# Side-chain swaps in a nanobody against a TetR-type protein

## The starting design

The starting design was a 117-residue nanobody modelled against an HTH tetR-type domain-containing protein from Bacillales. All structures and effects described here were predicted by computer, and real binding may differ.

Target sequence: MSPRVSKEHLKQRRADILEAARQVFIEHGYEHTTMKHVMEAADVSRGGLYQYFSNKEDLFEALLEEGLTEETEDSLEKVESYWSLLMQLLFGEDGSPDTEMDPLAPSKLEFFITGRNDERRRAYGEKRYEMGLRIYDDLIKRGQKSGEFSDRYDSELVARSIITFIDGLALDHAILPDEKVKLKEQSALFVDYLKMALDVSSS

Starting nanobody: QVQLQESGGGLVEAGGSLRLSCLGSGLLSRFLSVGWFRQAPGKEREFVASISFLSGRINYADSVKGRFTISRDNAKNTVYLQMSSLKPEDTAVYYCAGRRRSGERVWGQGTQVTVSS

Backbone model:
Amino acid sequence: MSPRVSKEHLKQRRADILEAARQVFIEHGYEHTTMKHVMEAADVSRGGLYQYFSNKEDLFEALLEEGLTEETEDSLEKVESYWSLLMQLLFGEDGSPDTEMDPLAPSKLEFFITGRNDERRRAYGEKRYEMGLRIYDDLIKRGQKSGEFSDRYDSELVARSIITFIDGLALDHAILPDEKVKLKEQSALFVDYLKMALDVSSS
Amino acid sequence: QVQLQESGGGLVEAGGSLRLSCLGSGLLSRFLSVGWFRQAPGKEREFVASISFLSGRINYADSVKGRFTISRDNAKNTVYLQMSSLKPEDTAVYYCAGRRRSGERVWGQGTQVTVSS
Repeated sequence: MSPRVSKEHLKQRRADILEAARQVFIEHGYEHTTMKHVMEAADVSRGGLYQYFSNKEDLFEALLEEGLTEETEDSLEKVESYWSLLMQLLFGEDGSPDTEMDPLAPSKLEFFITGRNDERRRAYGEKRYEMGLRIYDDLIKRGQKSGEFSDRYDSELVARSIITFIDGLALDHAILPDEKVKLKEQSALFVDYLKMALDVSSS
Repeated sequence: QVQLQESGGGLVEAGGSLRLSCLGSGLLSRFLSVGWFRQAPGKEREFVASISFLSGRINYADSVKGRFTISRDNAKNTVYLQMSSLKPEDTAVYYCAGRRRSGERVWGQGTQVTVSS
């Protein structure tokens, strides 16, 4: 038996496989990706791949967002601006809609749509949707309670519109060339919609 | 309190590649976003890349677009920075940072990347 592999070394090997798999799924989409494609891209044997991932679905789920919605009692102790946090949640570190789409987004959409009649995939998709909904809904609801946001619209409905917008962009990205998606322009317009819905002052 | 630990830094020749890892002592998904920053000697810390955990939006500094890729493995509670086509000007201490829902930024201790010409 070879020398025992450190936990750090095992994490690196798994990460290398996942990065290769990510690129394969971006290039081929979910349906057309095979475990052989991943073995070739990662330069690993069958045994080397299956040691970490039993099948394509396990591999793809490892690439997806999970655990994002874990709550902590102290995460919103002091909030200077709920609007700023919402923009950071939507667009990342600087809160600017001038960002890039995750190139895996079309494959994520394909995974859930093609799995709509698969019990495991449906359950995972519903859990993932509910987790994301709760994060947006909680943030918006707290902004309404603080007086920063109007309570004209139900917070859950606003949160659902955000998720719909995100999913719609993933579809656009799947069927249009990147430059025709108008990602920056659409995102900026959606920010204006949110300002109107939440009655946030223009600046 | 969640602590962040970077690894994967080192010495590499120009044109080479490195992969940095950021591991959290608690779930990284509790952050709004996780990103990478870097600081060269005598310079201010600058943004490199970030990923939003819920929306999936990714942002890169112009100086690294096309050469660096940020990614994550939620099952392993790790965010990665794959660096390729490295240049001497990429030499810096690289920091992982997470943005809490409060707006507070949590920093790792940093890992040194040195790119020789």

Residues are numbered sequentially along each chain, without an antibody numbering scheme. The nanobody's CDR2 lay against target L89, L90 and F91, with binder L54 also reaching target I135 and Y136. Binder S33, F37, F47, R99 and R105 gathered around target E93, while CDR1 touched target E70.

Each candidate carried one or more swaps in the binder and was compared with the baseline, the best design up to that point.

## S55T

Binder S55, in CDR2, packed against target L90 and hydrogen-bonded to its backbone. With threonine in its place, predicted affinity rose sharply, and the candidate became the baseline.

T55 kept both interactions, while new contacts formed between binder S33 and target G92 and between binder K76 and target A15. Threonine retains the hydroxyl and adds a methyl group, which probably suited the nonpolar surroundings.

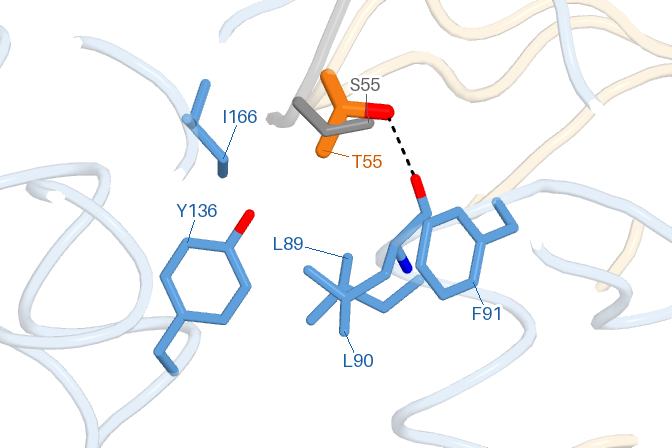
S55T is shown near target L89, L90 and F91, with the old side chain gray, the new one orange and target residues blue. These views use one predicted model apiece and draw its polar contacts as dashes; some don't hold up in repeat predictions, and the text doesn't count them.

## S50D+N59Y

In CDR2, S50 rested on target E93 and hydrogen-bonded to its backbone, and N59 bonded to the backbone of target D98. Swapping both was predicted to destabilize the complex severely, so the baseline stood.

The candidate had no reliable modelled placement on the target. An aspartate beside E93 could have been repelled, or the tyrosine could have been too bulky, but the effects could not be separated.

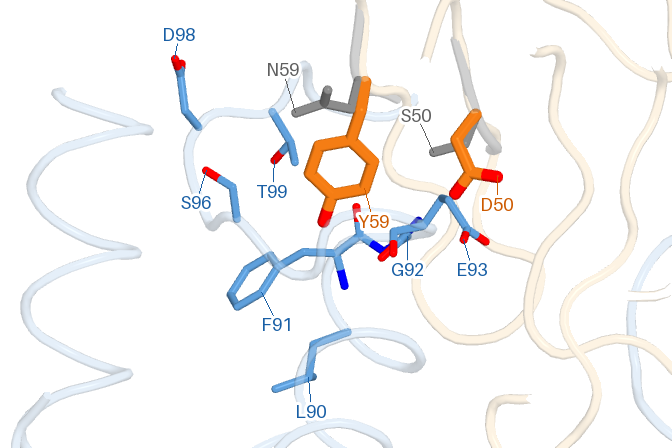
S50D+N59Y is laid onto the baseline's pose near target E93 and D98.

## S33T+R57F+I58L

S33, in CDR1, touched target G92. In CDR2, R57 lay against target F91 and T99 and hydrogen-bonded to T99 and S187, while I58 paired backbones with target E100. Computed binding went up, and all three swaps were carried forward.

F57 gave up the arginine's hydrogen bonds but extended its packing to target M101, L169 and L183, a hydrophobic patch well suited to an aromatic ring. T33 hydrogen-bonded to target E93, L58 added packing against target E100, and T55 now reached target I166. Any of the swaps could have contributed.

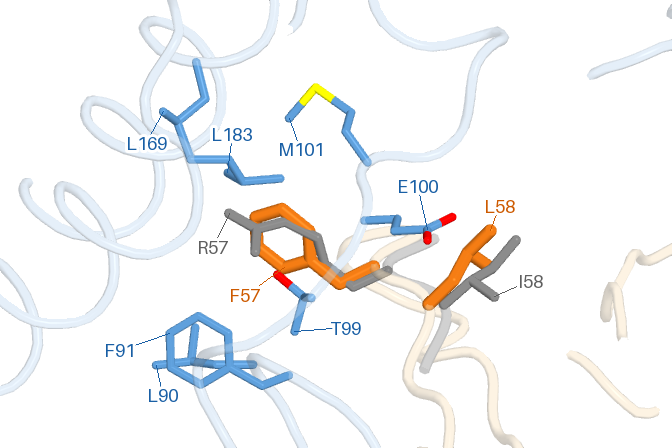
R57F and I58L are shown with target F91, E100, M101, L169 and L183.

## L27S

L27, in CDR1, made no lasting contact with the target in this baseline. Serine left predicted affinity essentially unchanged and was not adopted. It made no lasting contact either, so the position appeared to contribute little.

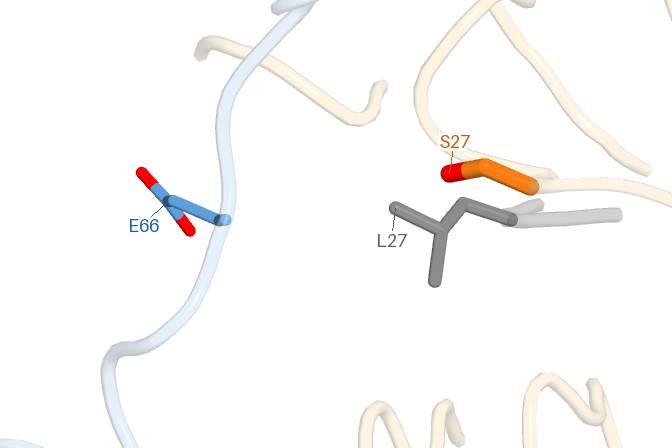
L27S is shown near target E66.

## G56D

G56, in CDR2, formed a backbone-to-backbone hydrogen bond with target D102. Computed binding held about level with aspartate, and glycine stayed.

D56 preserved that bond, packed against D102 and formed a salt bridge with target K108. Its negative charge also lay close to that of D102, so attraction and repulsion may have cancelled.

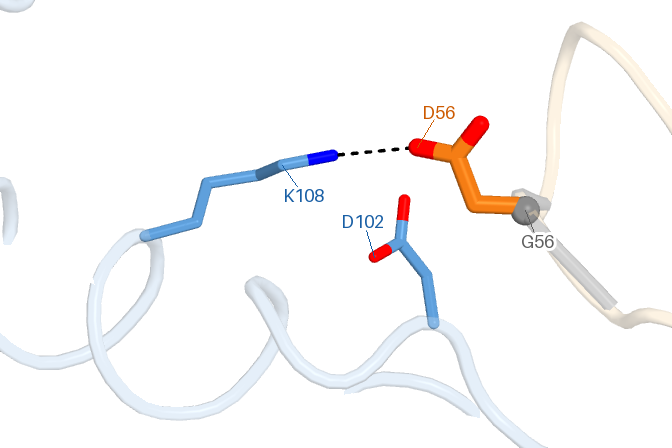
G56D is shown with target D102 and K108.

## T55W

T55 hydrogen-bonded to the backbone of target L90 and packed against L90 and I166. Tryptophan made predicted affinity fall steeply and was rejected.

The ring touched target Y136, I163 and I166, but the interactions with L90 vanished, and binder F57 lost target L183. Extra hydrophobic surface apparently could not replace a small, well-placed hydroxyl.

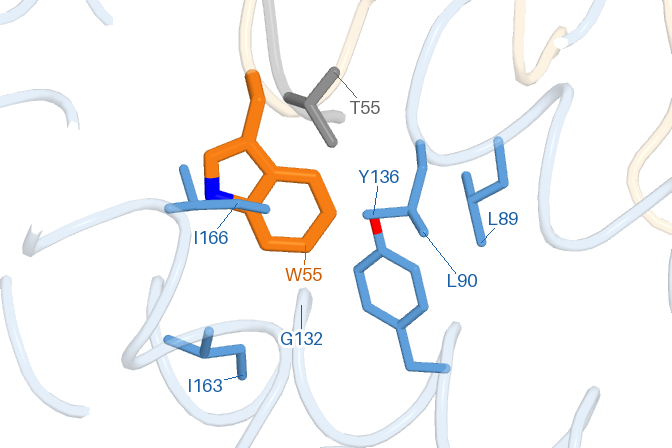
T55W is shown with target L90, Y136, I163 and I166.

## S50G+L58I

Binder S50 held target E93 through packing and a backbone hydrogen bond, while binder L58 both packed and paired backbones with target E100. Predicted affinity decreased with this pair, and the baseline remained.

G50 lost steady contact with the target, and I58 kept only its backbone bond. Gains elsewhere, including a salt bridge from binder R101 to target D138, apparently did not compensate for one or both losses.

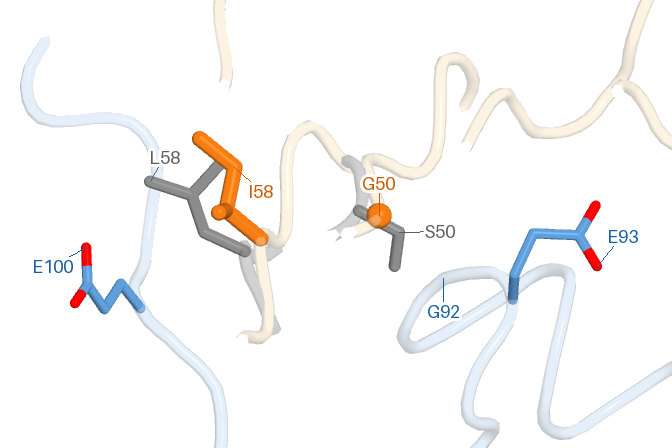
S50G+L58I is shown with target G92, E93 and E100.

## R30Y+S52N

R30, in CDR1, lay against target T69, and S52, in CDR2, hydrogen-bonded to the backbone of target L89. Computed binding went down sharply, and neither swap was kept.

Y30 only grazed T69. N52 bonded to the backbones of target Q88 and L89, but binder F57 lost target L183 while gaining L90. The larger asparagine may have displaced the loop, although R30Y could also have been responsible.

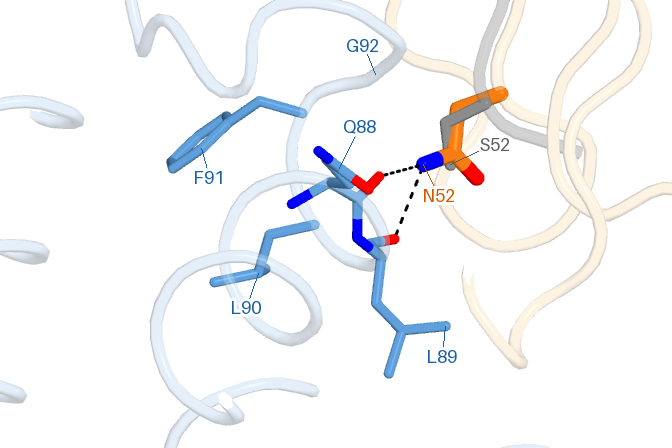
S52N is shown with target Q88, L89 and L90.

## S52I

Here binder S52, with its bond to the backbone of target L89, was swapped alone. Isoleucine was predicted to destabilize the complex greatly and was discarded.

I52 packed along target L89 through G92, but its neighbours paid for it: T55 lost both interactions with target L90, and F57 lost target F91. The branched side chain probably wedged CDR2 away from the surface.

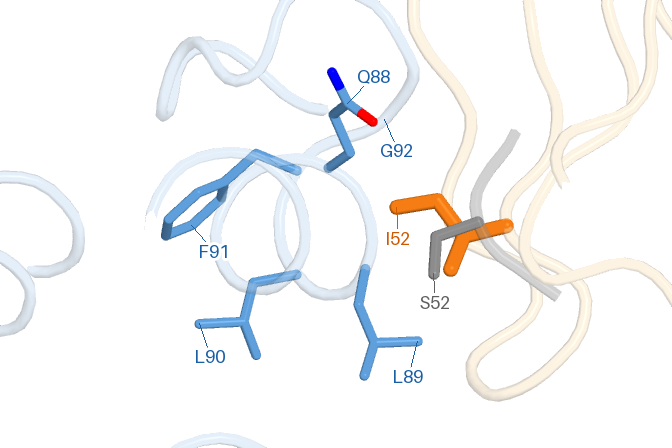
S52I is shown with target L89, L90, F91 and G92.

## L58Y

Binder L58 lay against target E100 and paired with its backbone. Tyrosine made little difference to predicted affinity, so leucine was retained.

Y58 kept these interactions, reached target M101 and D102, and added a backbone hydrogen bond to target T99. However, binder T33, L54 and F57 lost target G92, L89 and L183, respectively. The ring seemed to trade one set of contacts for another.

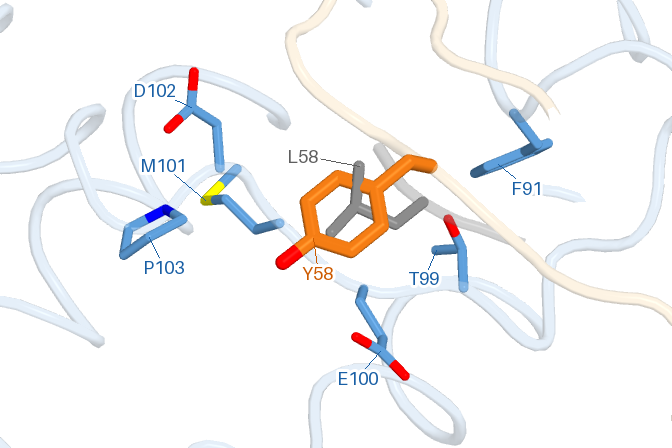
L58Y is shown with target T99, E100, M101 and D102.

## R99K

R99, in CDR3, packed against and hydrogen-bonded to target Q88 and formed a salt bridge with target E93. With lysine, predicted affinity fell, and arginine stayed.

K99 retained only the packing on Q88. Although the charge was the same, lysine's single amino group probably could not span both partners as arginine's broad guanidinium group had.

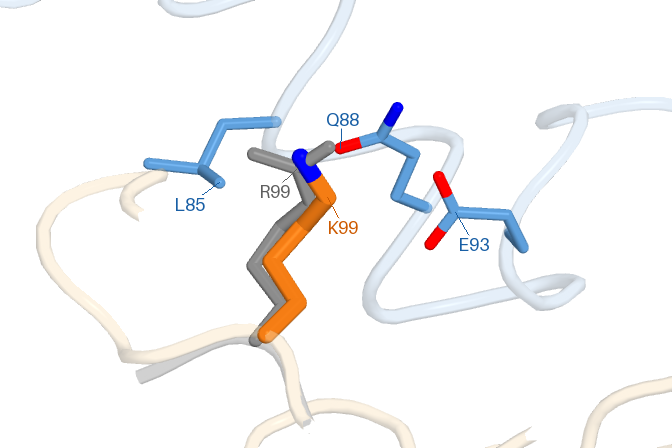
R99K is shown with target L85, Q88 and E93.

## S52G+F57L+R101Y

Binder S52 bonded to the backbone of target L89, F57 occupied the patch extending from target F91 to L169 and L183, and R101, in CDR3, touched target I135. Together the swaps lowered computed binding and were set aside.

G52 made no stable contact, L57 no longer reached L169 or L183, and Y101 still touched I135. Lost packing or a more flexible CDR2 might explain the decline, but no single swap could be blamed.

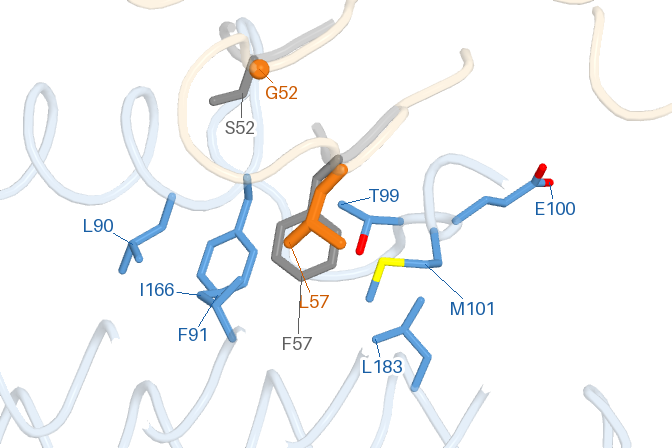
S52G and F57L are shown with target L90, F91, M101 and L183.

## F57L+S102G

Binder F57 packed against target F91, T99, M101, L169 and L183, while S102, in CDR3, touched target S75 and E77. Predicted affinity stayed about the same, as did the baseline.

L57 again fell short of L169 and L183, and G102 merely brushed target D74, V79 and L85. Leucine thus seemed tolerable at 57, which suggested that S52G or R101Y had mattered more in the previous candidate.

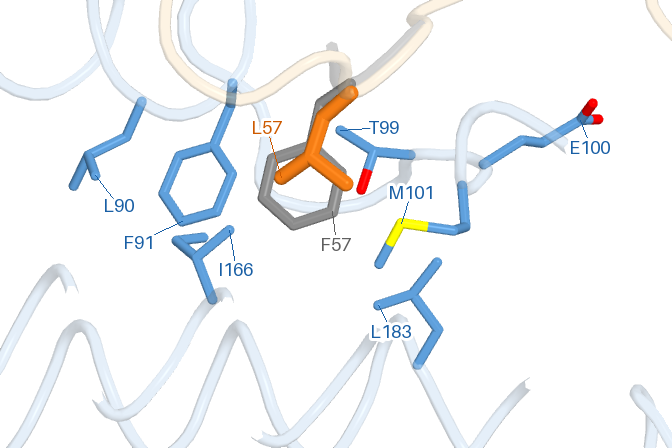
F57L is shown with target F91, T99, M101 and L183.

## S50T+R105E

Both original residues engaged target E93, S50 through packing and a backbone hydrogen bond, and R105, in CDR3, through a salt bridge. Predicted affinity decreased, and the pair was dropped.

T50 kept the hydrogen bond and also touched target G92, but E105 placed a negative charge beside E93. Other contacts shifted, with binder F47 losing E93. Repulsion was a plausible cause, though the threonine may have contributed.

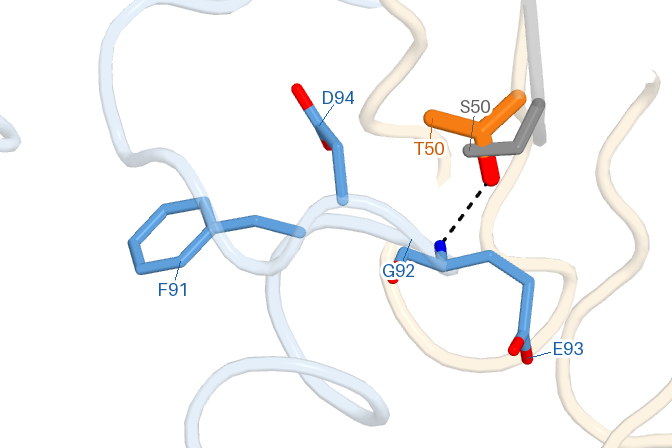
S50T is shown with target G92, E93 and D94.

## T55Y

Binder T55 bonded to the backbone of target L90 and touched L90 and I166. Tyrosine drove computed binding far down and was not kept.

Y55 packed against target Y136 and I166 but abandoned L90, while binder L54 lost target L89 and F57 lost target L183. As with tryptophan, the ring seemed too large, and its distant hydroxyl did not replace threonine's.

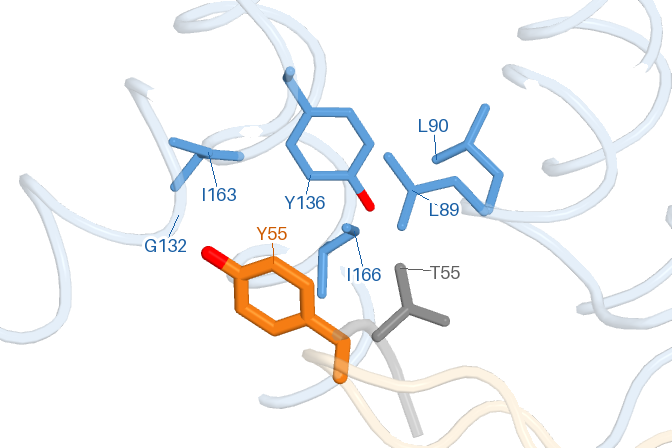
T55Y is shown with target L90, Y136 and I166.

## F57P

Binder F57 covered the hydrophobic patch around target F91 and M101. Predicted affinity dropped drastically with proline, leaving the baseline in place.

No dependable bound arrangement emerged. Proline has little reach and constrains the backbone, so it may have disturbed the flanking backbone bonds from binder G56 and L58.

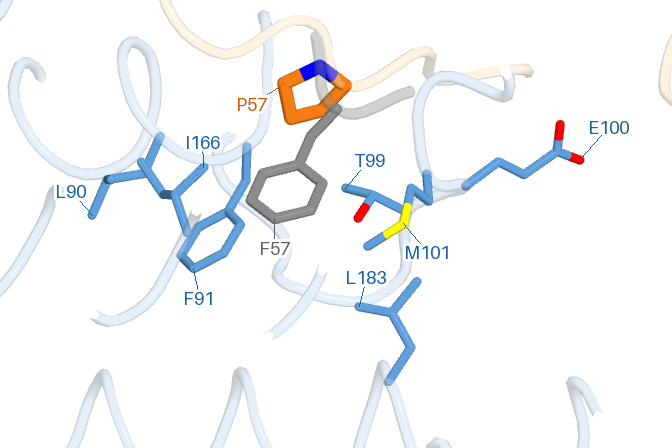
F57P is shown with target F91, E100, M101 and L183.

## S52A+R105Q

Binder S52 hydrogen-bonded to the backbone of target L89, and binder R105 formed a salt bridge with target E93. This pair was predicted to stabilize the complex and became the baseline.

A52 exchanged the hydrogen bond for packing against target F91, and Q105 hydrogen-bonded to E93. Binder T33 gained packing on E93, and F57 reached target I166. Alanine probably fitted without crowding, while glutamine kept a polar link without repulsion, but their separate contributions were unknown.

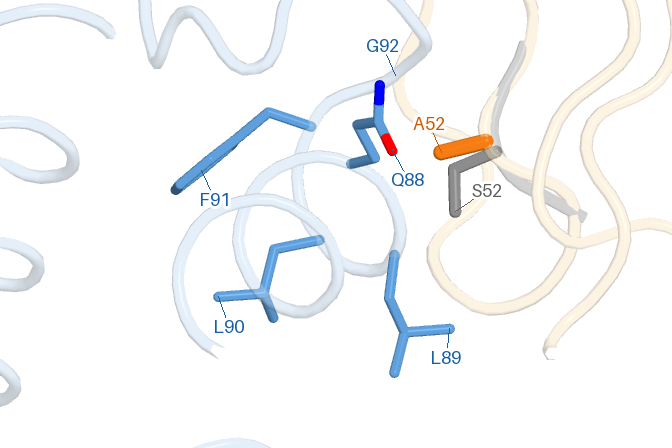
S52A is shown with target L89, L90, F91 and G92.

## What the target wants from a binder

The best design combined S33T+S52A+S55T+R57F+I58L+R105Q. Its predicted affinity was far above that of the start, and its interface was modelled with confidence.

Final nanobody: QVQLQESGGGLVEAGGSLRLSCLGSGLLSRFLTVGWFRQAPGKEREFVASIAFLTGFLNYADSVKGRFTISRDNAKNTVYLQMSSLKPEDTAVYYCAGRRRSGEQVWGQGTQVTVSS

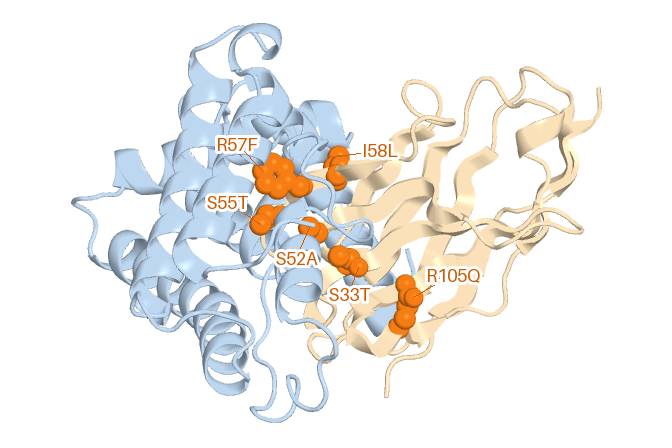
The final complex is shown with the target pale blue, the binder pale orange and the side chains that differ from the start as orange spheres.

The predictions favored a CDR2 fitted closely against target L89 through G92. Binder position 52 suited a small side chain, alanine or serine, and position 55 suited threonine, which combined packing with a hydrogen bond to the L90 backbone. Position 57 accommodated a hydrophobic residue, with phenylalanine reaching further than leucine. Positions 56 and 58 supplied backbone bonds and tolerated the larger side chains tried there.

Around target E93, the predictions favored hydrogen-bond donors: binder T33, S50, Q105 and especially R99, which lysine could not replace. They disfavored large rings at 55 and isoleucine at 52. Candidates with proline at 57, or with an acidic residue at 50 or 105, also fared poorly, although the acidic swaps were never tried alone. Throughout, added contacts were a poor guide when they came at the expense of those that neighbouring residues already made.